Design review of a minibinder against the LytR LytTR domain

The binder covers a surface of strands and loops on the HTH LytTR-type domain of Staphylococcus saprophyticus sensory transduction protein LytR, where an exposed tryptophan and phenylalanine lie beside glutamines and arginines. All structures and binding effects here are model predictions, and experiments might show otherwise.

Target sequence: LPIEVNERIHIINLDDIIAVSVNNGITTINTTLDDFETSEPLSHYEKKIETQNFMRIHRATLINKSHIQTIEHWFNYTYQLTMTNQLRFQVSRSYMKTFKQMMGL

Starting binder, 78 residues: MSKEEREAILKAAKELLQKIKENGGEEGREYYIAQLKRYIAQLKEILRNMPPVPSEERDEFFQVAIQSQNALDKLEAQ

Co-folded model of the target and the binder:
Amino acid sequence: LPIEVNERIHIINLDDIIAVSVNNGITTINTTLDDFETSEPLSHYEKKIETQNFMRIHRATLINKSHIQTIEHWFNYTYQLTMTNQLRFQVSRSYMKTFKQMMGL
Amino acid sequence: MSKEEREAILKAAKELLQKIKENGGEEGREYYIAQLKRYIAQLKEILRNMPPVPSEERDEFFQVAIQSQNALDKLEAQ
Repeated sequence: LPIEVNERIHIINLDDIIAVSVNNGITTINTTLDDFETSEPLSHYEKKIETQNFMRIHRATLINKSHIQTIEHWFNYTYQLTMTNQLRFQVSRSYMKTFKQMMGL
Repeated sequence: MSKEEREAILKAAKELLQKIKENGGEEGREYYIAQLKRYIAQLKEILRNMPPVPSEERDEFFQVAIQSQNALDKLEAQ
């Protein structure tokens, strides 16, 4: 996955990518080595990631299934994911059905 | 707790997260840890007392609670 930061292009193996999330117009790509912040939208990276190991769990979050460590119920109606780098993400209500189906839950 | 009170807590937690991001968390680290712990406890209590049905409001409080916990874990790992 090519990731451009400050006119430098980083080539990151898809297996090393943990999550891609957007907050306030800034996209963060979390990897096993470093985190990258870019101005490209989530859809830009979603198009470049042509693997079945990634799924959308929130309108602003794409995660790599291979990096899910635990899945916990939070307050009976939503899931919290803990990734292999210990970052936590919410599966939002709009994505819950698809997430359950893909995970066999 | 009133709607106004929980919205104020949400706003304050978001502002703290922005300050931590801008600061990098190194200067005033113990202050940020203490404030994050306080807001996380308040956000979790708000979530516990909300109606047990999915909603956009519930998702937003949950998201900020998750972001706050991630920030706390990062600061405590330094």

At the start, the binder's second helix rests against target W74 and F75, while its third runs along the strand carrying target R88 and Q90. Each round makes substitutions in the parent sequence, the best binder up to that point.

Round 1 combines K21Y, K44Y and F62Y. Binder K21, in helix 1, forms a salt bridge with target E37. Binder K44, in helix 2, lies against target W74 and F75, and F62, in helix 3, against target W74, T78, Y79 and Q90. Versus the parent sequence, the variant is predicted to be the weaker binder, and it is dropped. It has no reliable modelled placement, so contacts cannot explain the loss.

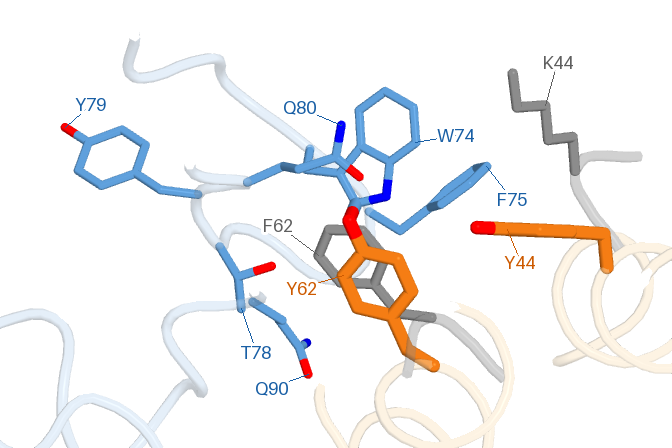
Binder F62Y and K44Y near target W74, F75 and Q90, with old side chains gray, new ones orange and target residues blue. In every panel, a dashed line is a polar contact in that particular model; a bond that most other predictions lack is treated as absent in the text.

Round 2 makes S55E, Q63F and I66T in helix 3. Binder S55 grazes target R93, Q63 grazes target H58 and Q90, and I66 sits against target W74, Q80, R88 and F89. The variant's computed affinity is far higher than that of the parent sequence, and all three substitutions carry forward. E55 lies along target R93 and hydrogen-bonds to the S94 backbone. F63 meets target Q90 through packing and a backbone hydrogen bond, while T66 and binder Q69 both hydrogen-bond to target Q80. Better polar pairing may explain the gain, but no substitution can be credited alone.

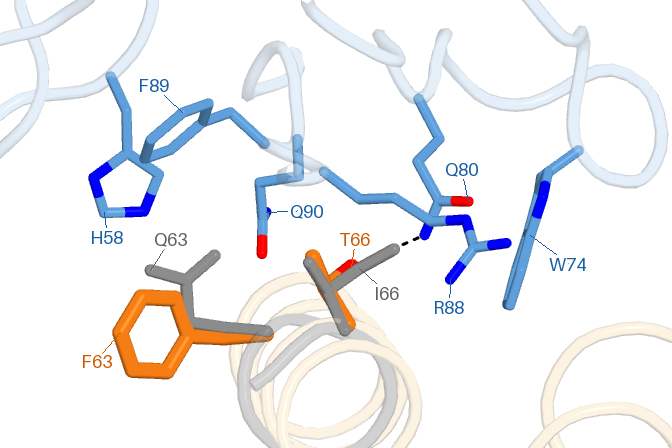
Binder I66T and Q63F with target H58, Q80, R88 and Q90.

Round 3 pairs the reversions E55S and F63Q with R58E, also in helix 3. Binder E55 touches target R93 and S94, F63 touches target Q90, and R58 only brushes target F75. Predicted binding places the variant below the parent sequence, which stays. S55 has no lasting contact, E58 forms a salt bridge with target R93, and Q63 hydrogen-bonds to the backbone of target V22. Binder L47 leaves target W74 and F75, a loss the new polar contacts may not repay.

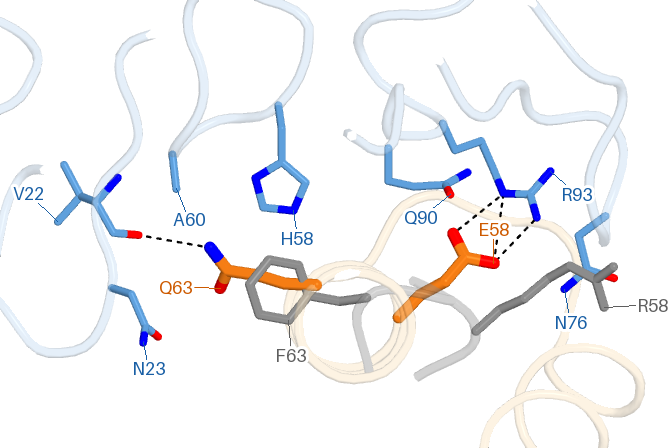
Binder F63Q and R58E with target V22, H58, Q90 and R93.

Round 4 makes only E55S and R58E, again replacing the side chains near target R93, S94 and F75. So edited, the binder is expected to hold the target less strongly, and the pair is dropped. E58 again pairs with target R93, S55 is disengaged, and helix 2 loses packing on target W74 and F75. The setback therefore does not require the loss of binder F63.

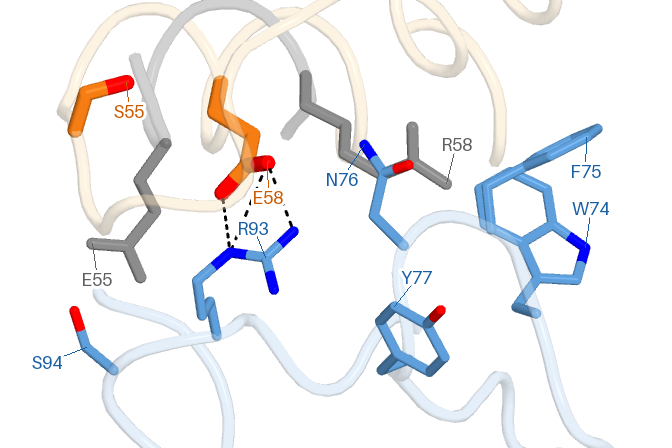
Binder R58E and E55S with target F75, N76, R93 and S94.

Round 5 combines E55S and R58E with T66I, replacing a threonine that hydrogen-bonds to target Q80 and touches R88 and F89. This variant is modelled as a slightly weaker binder than the parent sequence and is not kept. The binder shifts, with I66 spreading across target W74, Q80, R88, F89 and Q90. The penalty is milder than in round 4, suggesting that broader packing can stand in for the threonine's hydrogen bond.

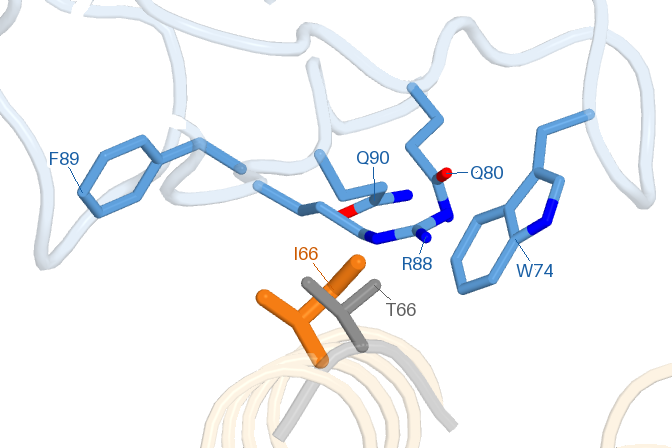
Binder T66I with target W74, Q80, R88, F89 and Q90.

Round 6 isolates R58E, where the arginine only skims target F75. Predicted affinity is lower than for the parent sequence, so arginine stays. E58 gains a hydrogen bond to target N76 and a salt bridge to R93, but binder K44 and L47 come off target W74, and binder E55 stops packing against target R93. The new charge pair seems to cost more elsewhere than it returns, which could also account for rounds 3 to 5.

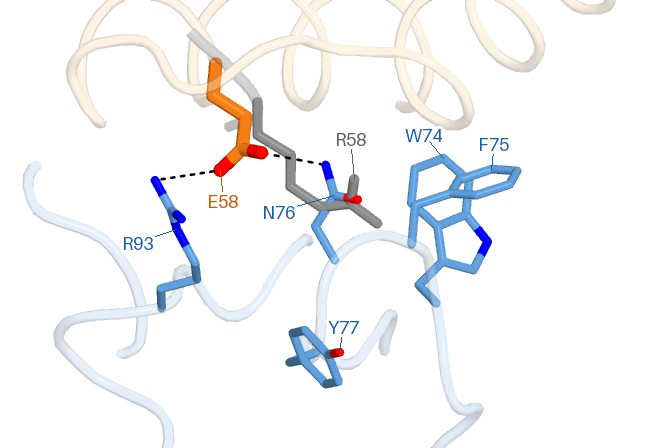
Binder R58E with target W74, F75, N76 and R93.

Round 7 makes L47V and T66Q. Binder L47, in helix 2, covers target W74 and F75, and T66 bonds to target Q80. The prediction puts this variant far below the parent sequence, and it is discarded. No dependable bound arrangement emerges. Valine may be too short to reach the rings, or glutamine too long for its site, but neither idea is tested separately.

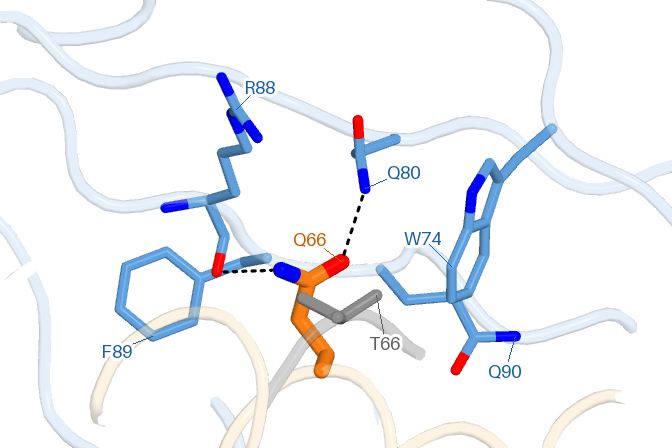
Binder T66Q with target W74, Q80, R88 and F89.

Round 8 makes K44H and F62Q. Binder K44 leans on target W74 and F75, and F62 on target W74, T78, Y79, Q80 and Q90. With these substitutions the binder is expected to bind far more strongly, and both enter the parent sequence. H44 rests on target F75, and Q62 keeps contact with target W74 while hydrogen-bonding to T78. Binder D59 also settles against target H58. An amide may suit this partly polar site better than a phenyl ring, although the histidine's share is unknown.

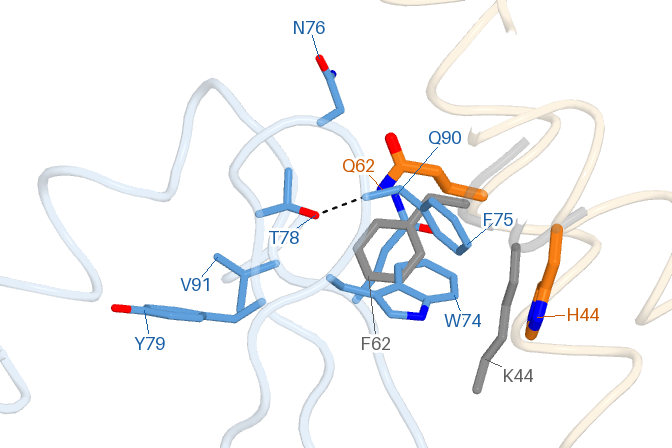
Binder F62Q and K44H with target W74, F75, T78 and Q90.

Round 9 makes N23T, E30D and F61L in binder helices 1, 2 and 3 respectively, at residues with no persistent target contact. Versus the parent sequence, the variant is predicted to be about as good a binder, and it is not adopted. The new side chains also stay clear of the target, which probably explains the tie.

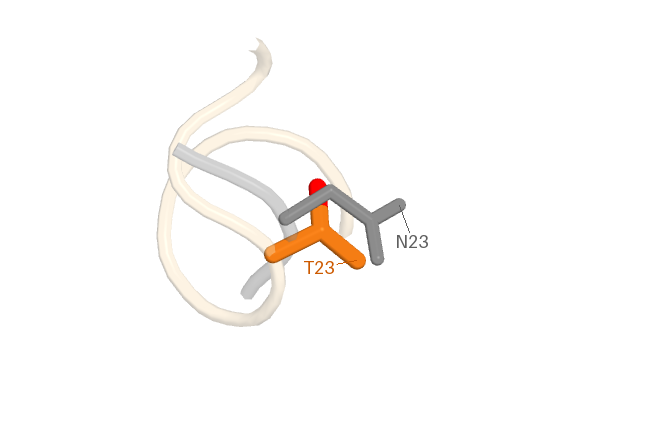
Binder N23T, with no target residue near enough to draw.

Round 10 makes R58L, replacing an arginine that now lies against target N76. Computed affinity is about the same, and the parent sequence stands. Leucine also touches target N76, so that contact apparently needs no positive charge. Gains elsewhere, including a bond from binder E55 to the target R93 backbone, may offset binder D59's lost hydrogen bonds to target H58 and Q90.

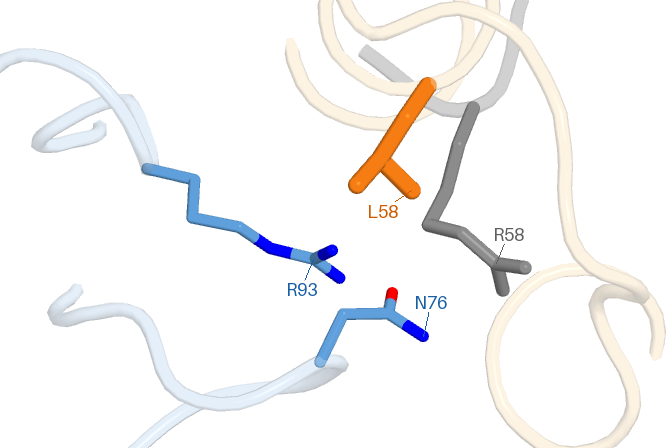
Binder R58L with target N76 and R93.

Round 11 makes H44I and F63L. Binder H44 touches target F75, while F63 lies on target H58 and bonds through its backbone to target Q90. Modelling places the variant below the parent sequence, and neither substitution is kept. I44 and L63 still reach target F75 and H58, but binder positions 59 and 63 lose their hydrogen bonds to target Q90. One or both rings may seat the helices better than branched side chains do.

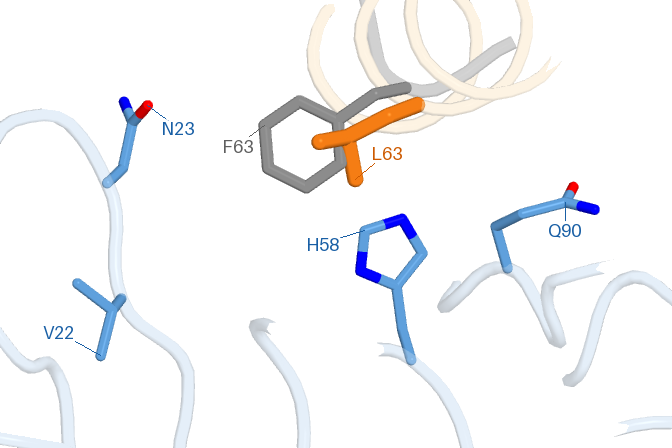
Binder F63L with target V22, N23, H58 and Q90.

Round 12 makes L47D, D59Y and Q62D. Binder L47 touches target F75, D59 in helix 3 hydrogen-bonds to target H58 and Q90, and Q62 engages target W74 and T78. Changed this way, the binder is predicted to bind far less strongly, and the set is dropped. Its position on the target is uncertain. Carboxylates beside aromatic rings, or a bulky tyrosine in a polar site, are plausible but unseparated causes.

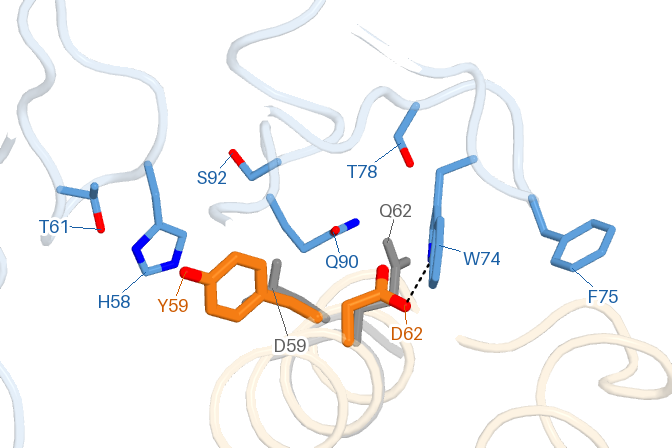
Binder D59Y and Q62D with target H58, W74, T78 and Q90.

Round 13 makes R58D, again replacing the arginine against target N76. Versus the parent sequence, the variant is modelled as a slightly stronger binder, and it carries forward. D58 hydrogen-bonds to target N76 and forms a salt bridge with R93, while binder E55 adds bonds to target R93 and S94. Glutamate found the same partners in round 6, so charge alone is not the explanation. The shorter aspartate may reach them without disturbing helix 2, though the parent sequence has also changed since then.

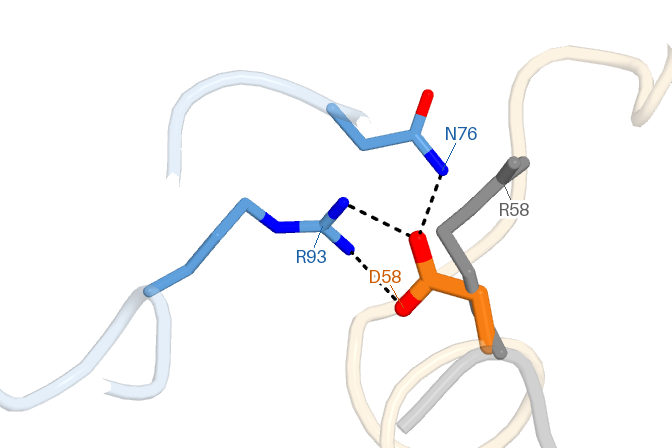
Binder R58D with target N76 and R93.

Round 14 makes P54D, E55S and T66V. Binder P54, in the loop before helix 3, hardly reaches target R93. E55 hydrogen-bonds with target S92, R93 and S94, and T66 with target Q80. Expected affinity is far lower than that of the parent sequence, which is retained. D54 gains a salt bridge to target R93, but S55 loses the glutamate's network, and V66 keeps its packing without the hydrogen bond. Those polar losses probably outweigh the new pair.

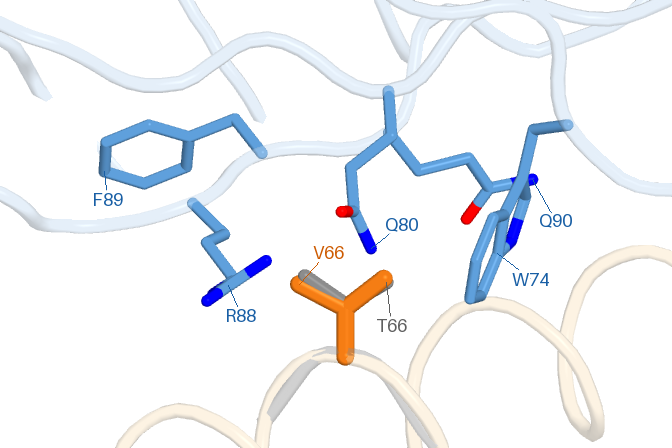
Binder T66V with target Q80, R88 and F89.

Round 15 makes Q69Y in helix 3, where the glutamine rests on target R88. Computed binding places the variant below the parent sequence, so glutamine stays. Tyrosine touches both target W74 and R88, while binder E55 loses its bond to the target R93 backbone. The contacts do not clearly explain the decline.

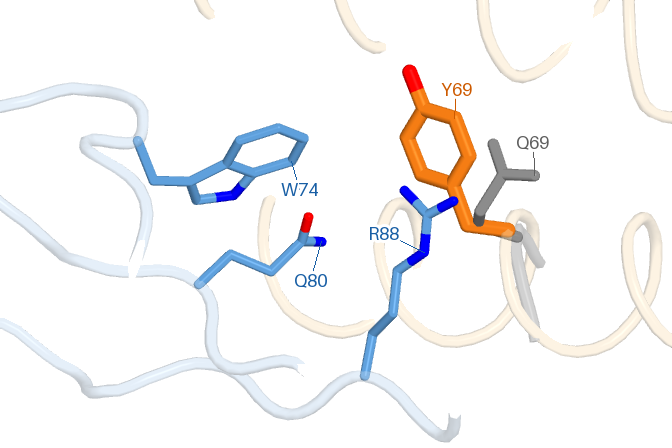
Binder Q69Y with target W74, Q80 and R88.

The best design overall comes from round 13 and carries K44H, S55E, R58D, F62Q, Q63F and I66T. It is predicted to bind far better than the start, with a confidently modelled interface.

Final binder: MSKEEREAILKAAKELLQKIKENGGEEGREYYIAQLKRYIAQLHEILRNMPPVPEEEDDEFQFVATQSQNALDKLEAQ

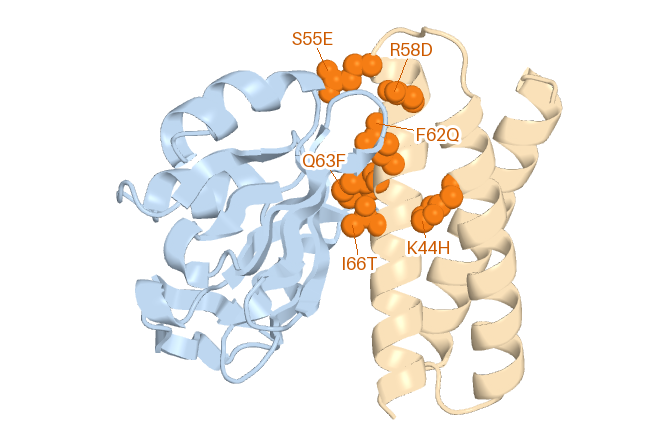
The final complex, with the target pale blue, the binder pale orange and side chains that differ from the start as orange spheres.

The predictions favor a largely polar helix 3 against this target. At one end, binder E55 bonds to target S92 through S94, D58 links target N76 and R93, and D59 links target H58 and Q90. In the middle, they favor an amide at binder 62 for target T78 and Q90, an aromatic ring at 63 against target H58 and A60, and a small hydroxyl side chain at 66 for target Q80. Binder H44 and L47 cover target F75. Most of these preferences come from grouped substitutions. Binder A65 on target W74, and N70 and D73 on target R88, are never varied, and binder K21 retains its salt bridge to target E37.

The predictions disfavor glutamate at binder 58, tyrosine at 69, and combinations that shorten or charge L47 or strip the hydrogen bonds from both 55 and 66. They tend to favor an added salt bridge only when the existing packing and polar contacts survive.